Student: A tryptophan sits on a strand in the middle of this site, between a helix and a glycine-rich loop. The target is a cyanobacterial HicA family toxin from a type II toxin-antitoxin system.

Target: MPNLKRSKLLGWLGRQPDVWVEHKGGKHPDLVHVGHGADERRMVLPSHNRSDAYPIGIIQELAQLLGIEDWHKLPEFVRNKVVLHAVG

Starting nanobody: QVQLQESGGGLVQAGGSLRLSCAASGTIFSLLVMGWYRQAPGKERELVAGINDGGKTHYADSVKSRFTISRDNAKNTVYLQMNSLKPEDTAVYYCAAYYLDDTDDVYWGQGTQVTVSS

Co-folded model of the target and the binder:
Amino acid sequence: MPNLKRSKLLGWLGRQPDVWVEHKGGKHPDLVHVGHGADERRMVLPSHNRSDAYPIGIIQELAQLLGIEDWHKLPEFVRNKVVLHAVG
Amino acid sequence: QVQLQESGGGLVQAGGSLRLSCAASGTIFSLLVMGWYRQAPGKERELVAGINDGGKTHYADSVKSRFTISRDNAKNTVYLQMNSLKPEDTAVYYCAAYYLDDTDDVYWGQGTQVTVSS
Repeated sequence: MPNLKRSKLLGWLGRQPDVWVEHKGGKHPDLVHVGHGADERRMVLPSHNRSDAYPIGIIQELAQLLGIEDWHKLPEFVRNKVVLHAVG
Repeated sequence: QVQLQESGGGLVQAGGSLRLSCAASGTIFSLLVMGWYRQAPGKERELVAGINDGGKTHYADSVKSRFTISRDNAKNTVYLQMNSLKPEDTAVYYCAAYYLDDTDDVYWGQGTQVTVSS
């Protein structure tokens, strides 16, 4: 599994057209918003630790939320700063 | 450290408008993600609107089309234009800031009260 740092993931998510990362600070987990209005979907990202590693299940869930068919591509997209196609 | 100062809150009748301002200091403003949050009594603090360093915006569904967030990097200031205010918008409004690539620290202002009377 490629090393996927939290800071790189959050920065990359924040650059995607229909994605907003809500960061409340402290003990609160990050909340990823995808889409707009009543059809907006949300996912919690674990707020824990400096390990910069997310469990595979989190990567898979995030890929599904973003419409990435092959979740193995997500770390590569982050590393290469790929901008996903906007929804709507 | 990043310091945030809100202003522009007050009492307004339903249907009215207010503009909140948040001046930032202690950093390079153009690198910040800025947001407005609100907290009504007995409720959790909720995201109202956000604007990133590139100008991309996000709004809570409850305020979409009524509120507009904007930033003026020359004045180190973010604004929340609140139109068509409803009693449900009554809350303490907080300005928040963080760096997109460093989300462990969120900087908060002291809050400004907005009260919307019927």

How do they meet?

Tutor: All structures and binding effects here come from computation rather than measurement. Numbering is sequential along each chain, not an antibody scheme. That tryptophan, target W20, touches binder V33, N52, K56 and H58, while CDR3 reaches the helix and the loop around target H23. The starting nanobody is our first template, the best design so far, on which each candidate is built.

Student: What comes of swapping binder V to T at position 33, G to V at 50 and L to Y at 100?

Tutor: Predicted affinity is far lower. V33 lay against target W20, G50 just beside it, and L100 on the helix. The candidate has no reliable placement, so the responsible swap is unclear.

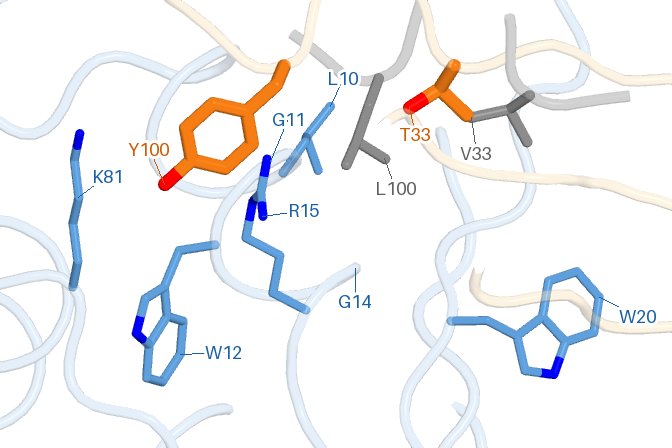
L to Y at 100 and V to T at 33 near target G14, R15 and W20, with old side chains gray, new ones orange and target residues blue. Here and below, any dashes link polar atoms that lie close in one sampled model; the text follows the consensus of the predictions, so the two can differ.

Student: And N to S at position 52, L to Q at 100 and D to N at 104?

Tutor: Predicted binding is essentially unchanged, so the template stays. Binder S52 still touches target W20 but drops the hydrogen bond to G14's backbone, and N104 gives up the salt bridge to target R6. A new bond from Q100 to the backbone of target L10 may compensate.

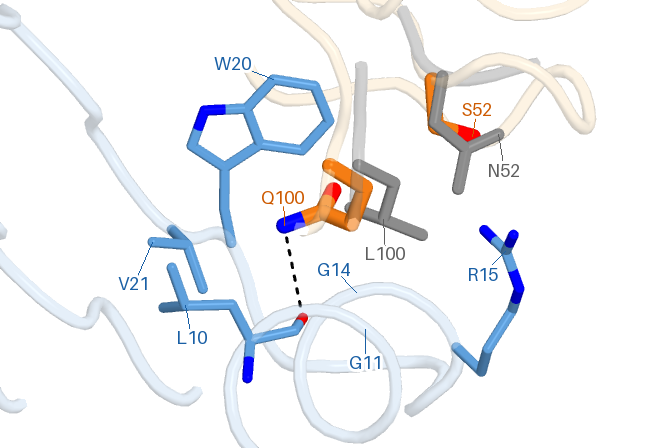
L to Q at 100 and N to S at 52, with target L10, G14 and W20.

Student: How about L to F at position 100 with V to T at 106?

Tutor: The modelled interaction gets stronger, and this becomes the template. F100 covers target G11, G14 and R15 as leucine did. T106, similar to valine in size, adds a hydroxyl and hydrogen bonds to both backbone and side chain of target H23. That may be the gain, though the swaps aren't separated and other contacts shift: binder W108 gains a bond to target K24's backbone, while D104 loses its salt bridge.

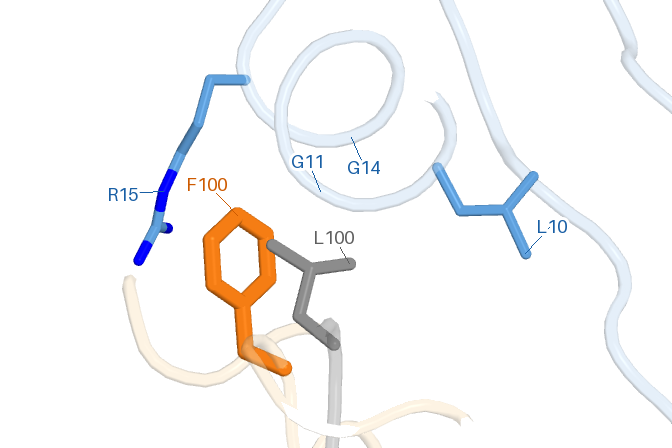
L to F at 100, with target G11, G14 and R15.

Student: What about G to L at position 50 and Y to R at 98?

Tutor: That pair is predicted to be strongly deleterious, and no dependable complex emerges. Binder Y98 bonded to target V21's backbone and rested against H23. Arginine may not reproduce that fit, or leucine may crowd target W20.

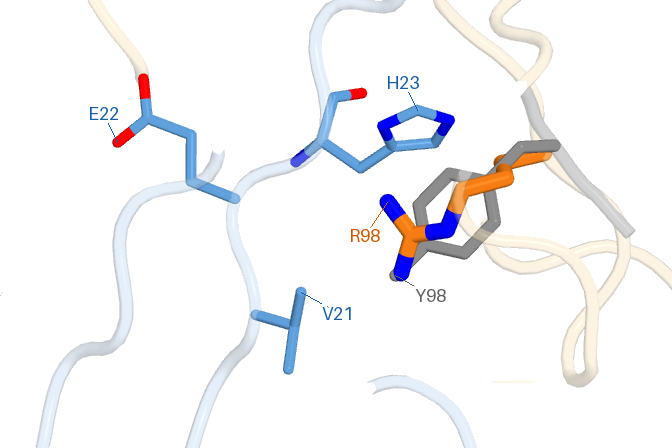
Y to R at 98, with target V21, E22 and H23.

Student: Suppose we swap K to R at position 56 and Y to K at 98?

Tutor: Predicted binding is greatly reduced, with the docking left uncertain. Binder K56 bonded to the backbones of target G14, Q16 and V19. Lysine's compact charged tip may suit that cluster better than arginine's flat one, but Y98 is gone too.

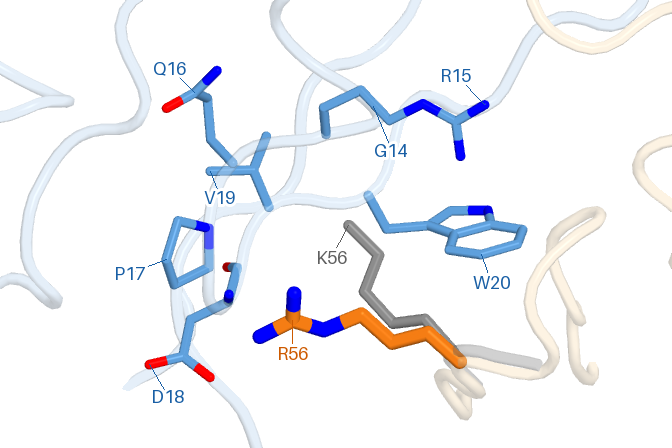
K to R at 56, with target G14, Q16, V19 and W20.

Student: F to P at position 100 and T to I at 106?

Tutor: Predicted affinity is lower. Proline only grazes the helix that phenylalanine covered, and isoleucine touches target H23 without threonine's hydrogen bonds. Some starting contacts return, including binder D104's salt bridge, but apparently don't make up the difference.

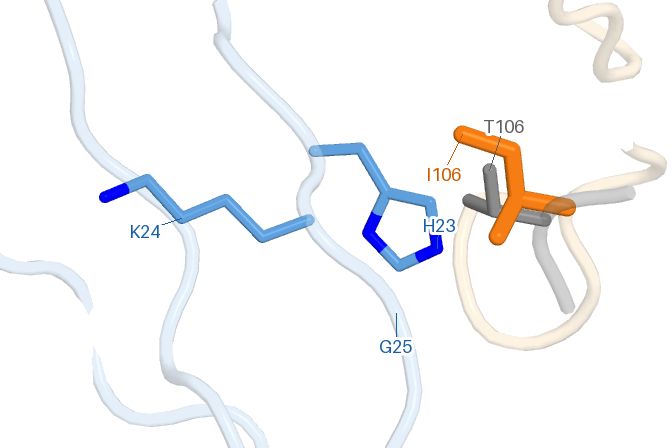
T to I at 106, with target H23, K24 and G25.

Student: What happens with D to W at position 53, K to Y at 56 and Y to T at 98?

Tutor: The modelled interaction gets much weaker. The new contacts can't be trusted, but the swaps remove binder D53's salt bridge to target R15 and two side chains that bonded to the target's backbone.

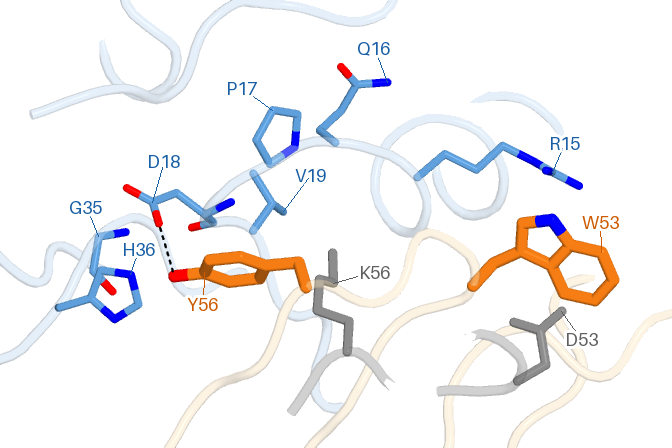
K to Y at 56 and D to W at 53, with target R15, Q16 and V19.

Student: And G to Y at position 50 with N to W at 52?

Tutor: Predicted affinity is far lower, and the nanobody finds no convincing orientation. Both original residues are small and adjoin target W20, so I infer there is too little room for two added aromatic side chains.

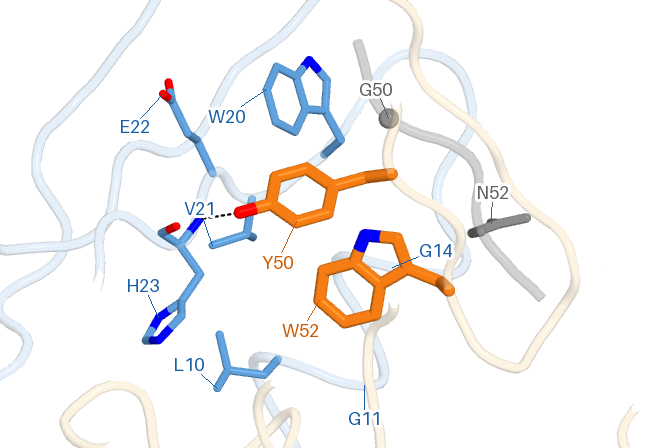
N to W at 52 and G to Y at 50, with target G14, W20 and E22.

Student: Take F to R at position 100, D to G at 102 and D to A at 104.

Tutor: Predicted binding is improved, and all three enter the template. R100 keeps the helix contacts and bonds to target G11's backbone, although it sits near the like-charged target R15, and binder D53 loses its salt bridge. G102's backbone bonds to target R6, replacing a bond from binder T103. Neither replaced aspartate was making much contact, and glycine's flexibility may help the loop settle.

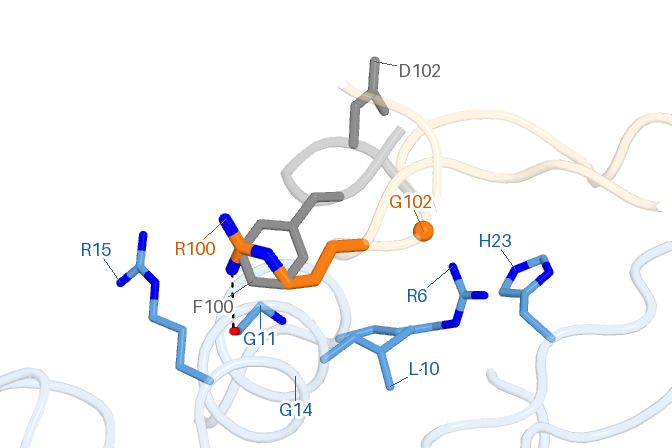
F to R at 100 and D to G at 102, with target R6, G11 and R15.

Student: What of K to W at position 56 and R to V at 100?

Tutor: The candidate is predicted to bind far more weakly, and its placement is unresolved. Tryptophan is unlikely to reproduce lysine's backbone bonds, and valine may be too short to cover the target helix.

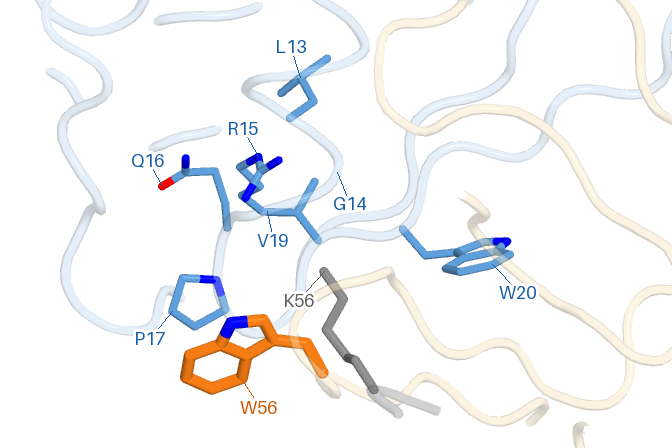
K to W at 56, with target G14, Q16 and V19.

Student: Y to F at position 98 and D to N at 101?

Tutor: Small as they are, these swaps together are predicted to be severely deleterious, leaving no reliable pose. Phenylalanine lacks the hydroxyl that presumably bonds to target V21. However, binder D101, which touched target S7, also loses its charge, so the hydroxyl can't take all the blame.

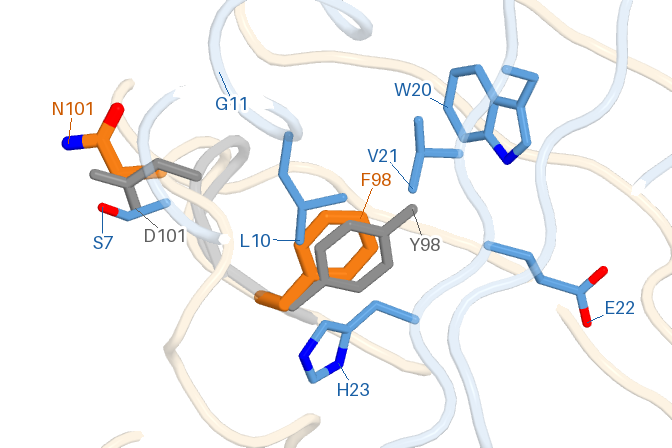
Y to F at 98 and D to N at 101, with target S7, V21 and H23.

Student: How do N to F at position 52 and T to L at 106 fare?

Tutor: Predicted binding is sharply reduced. Without a trustworthy structure, I can only suggest that phenylalanine crowds target W20 while leucine forfeits threonine's bond to target H23.

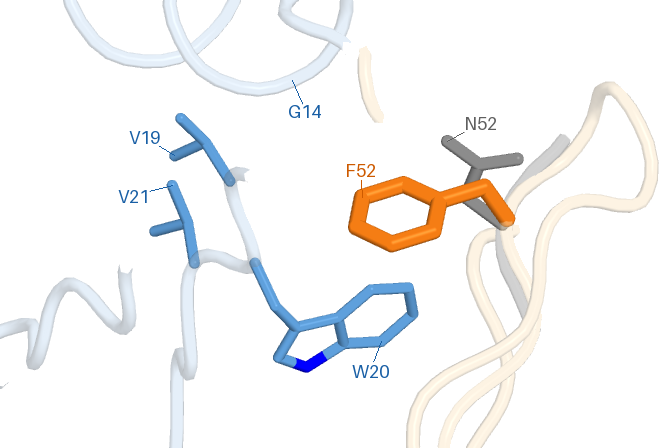
N to F at 52, with target G14, V19 and W20.

Student: And G to M at position 50 with T to L at 106?

Tutor: Again the modelled interaction gets much weaker, with no settled arrangement. Every replacement of binder G50 so far has gone this way, suggesting tight space beside target W20, although each came with other swaps.

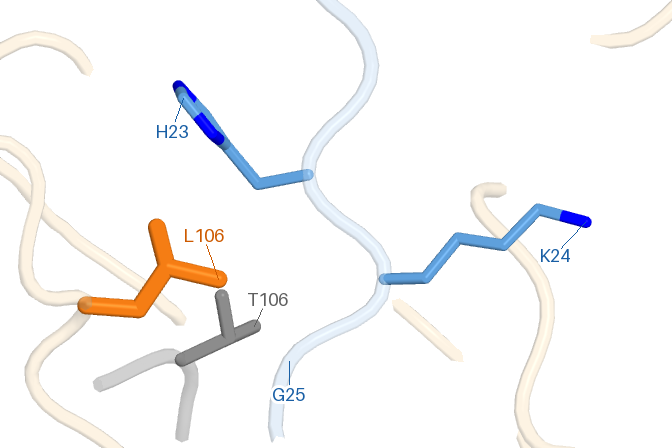
T to L at 106, with target H23, K24 and G25.

Student: What about I to L at position 51, Y to W at 98 and T to L at 106?

Tutor: Predicted affinity is much lower. W98 touches target W20 and bonds to H23, but the bond to V21's backbone is gone. L106 loses the backbone bond to target H23 and the contact with K24, and binder Y37 lets go of target E22 and K24. Position 51 stays marginal.

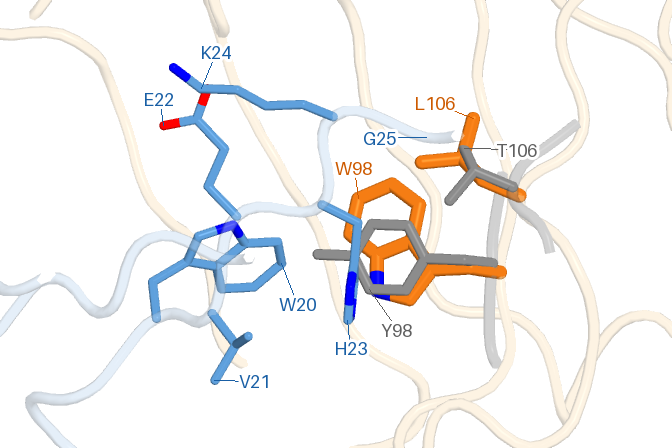
Y to W at 98 and T to L at 106, with target W20, V21, H23 and K24.

Student: Y to F at position 59 and Y to Q at 98?

Tutor: Predicted binding is reduced. Position 59 only brushes target E40 either way, while Q98 keeps contact with target H23 but loses the V21 bond. That makes position 98 the likelier cause.

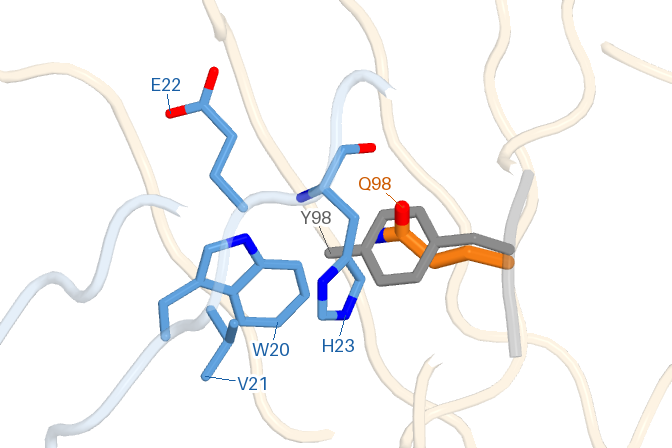
Y to Q at 98, with target V21, E22 and H23.

Student: What follows from I to V at position 51 and R to L at 100?

Tutor: The pair is predicted to be beneficial and becomes the template. Leucine covers target G11, G14 and R15 without placing a positive charge there, and binder D53 regains its salt bridge to R15. Binder Y98 also gains contact with target E22. Relief of repulsion is plausible, though V51, hardly touching the target, could help indirectly.

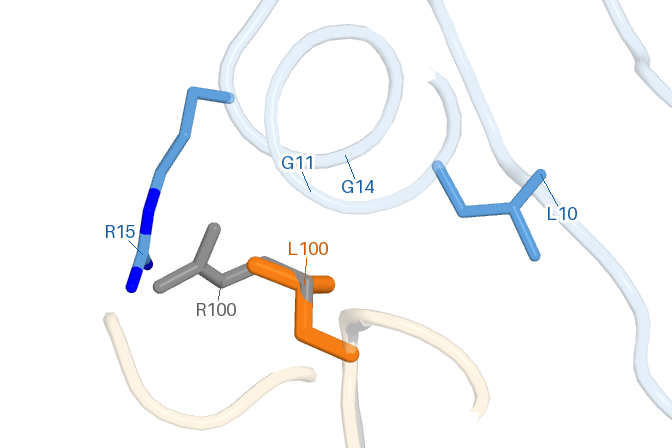
R to L at 100, with target G11, G14 and R15.

Student: Consider G to R at position 54, D to G at 101 and D to E at 105.

Tutor: The modelled interaction gets weaker. R54 brings a positive charge beside target R15, and G101 largely loses contact with target S7. E105, though still acidic, gives up aspartate's contact with target G25 and its bond to G26's backbone. Any of these could contribute.

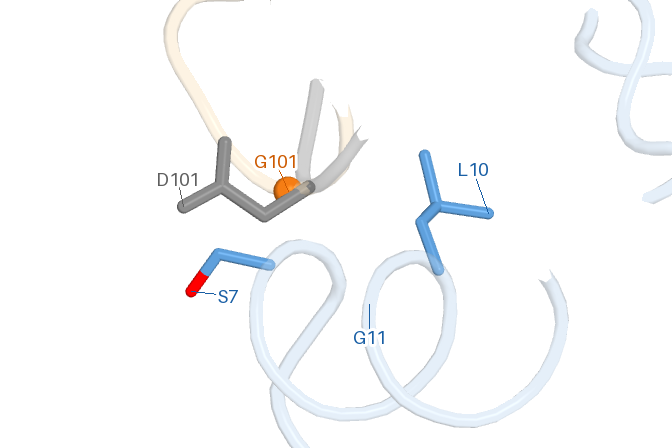
D to G at 101, with target S7, L10 and G11.

Student: And Y to Q at position 59 with G to A at 102?

Tutor: Predicted affinity is lower. A102 touches target H23 but loses the backbone bond to R6, perhaps because that loop shape suits glycine. Y59 had little contact to lose, though it may support the nanobody's fold.

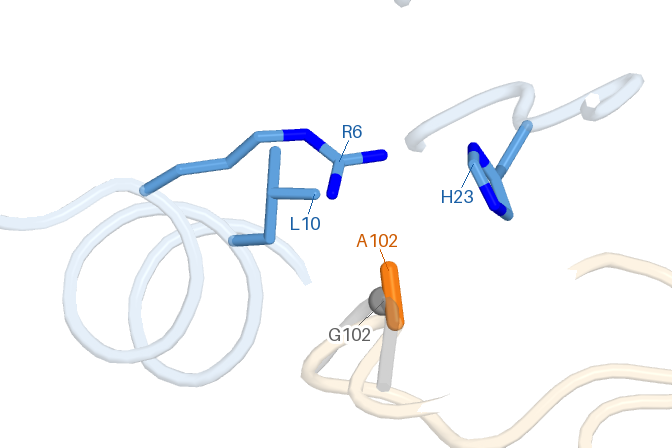
G to A at 102, with target R6, L10 and H23.

Student: V to F at position 51, D to S at 53 and H to R at 58?

Tutor: Together they are predicted to be deleterious. R58 gains a salt bridge to target E40 and a bond to G35's backbone, but S53 loses the bridge to target R15, and binder L100 shifts from target G11 and G14 toward L10 and V21. F51 remains peripheral. The losses seem to outweigh the new bonds.

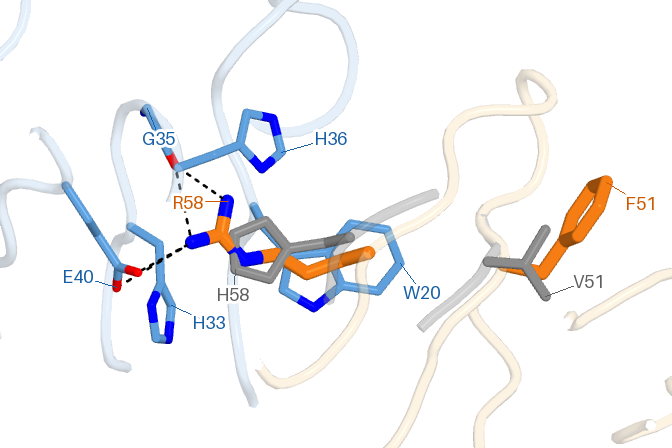
H to R at 58 and V to F at 51, with target W20, H33, G35 and E40.

Student: Which design comes out best?

Tutor: The current template, with a confident modelled interface and predicted binding far better than at the start. It carries I to V at position 51, D to G at 102, D to A at 104 and V to T at 106, with position 100 back at leucine.

Final design: QVQLQESGGGLVQAGGSLRLSCAASGTIFSLLVMGWYRQAPGKERELVAGVNDGGKTHYADSVKSRFTISRDNAKNTVYLQMNSLKPEDTAVYYCAAYYLDGTADTYWGQGTQVTVSS

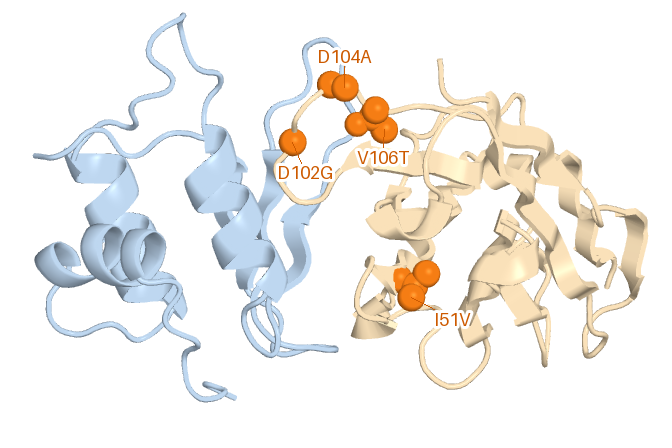
The final complex, with the target pale blue, the binder pale orange and side chains that differ from the start as orange spheres.

Student: So what does this target want from a binder?

Tutor: The predictions favor hydrogen bonds to its exposed backbone: from binder K56 to target G14, Q16 and V19, from Y98 to target V21, from T106 to target H23, and from D105 to target G26. Around target W20, they favor keeping binder V33 and H58, with glycine at 50 and a small polar residue at 52. Along the helix, they favor a sizeable nonpolar side chain such as leucine at 100, aspartate at 53 facing target R15, and glycine at 102 beside target R6.

They argue against bulk at binder positions 50 and 52, positive charge near target R15, nonpolar residues at 106, and replacing K56 or Y98 even conservatively. Since every candidate combines swaps, each of these preferences remains an inference.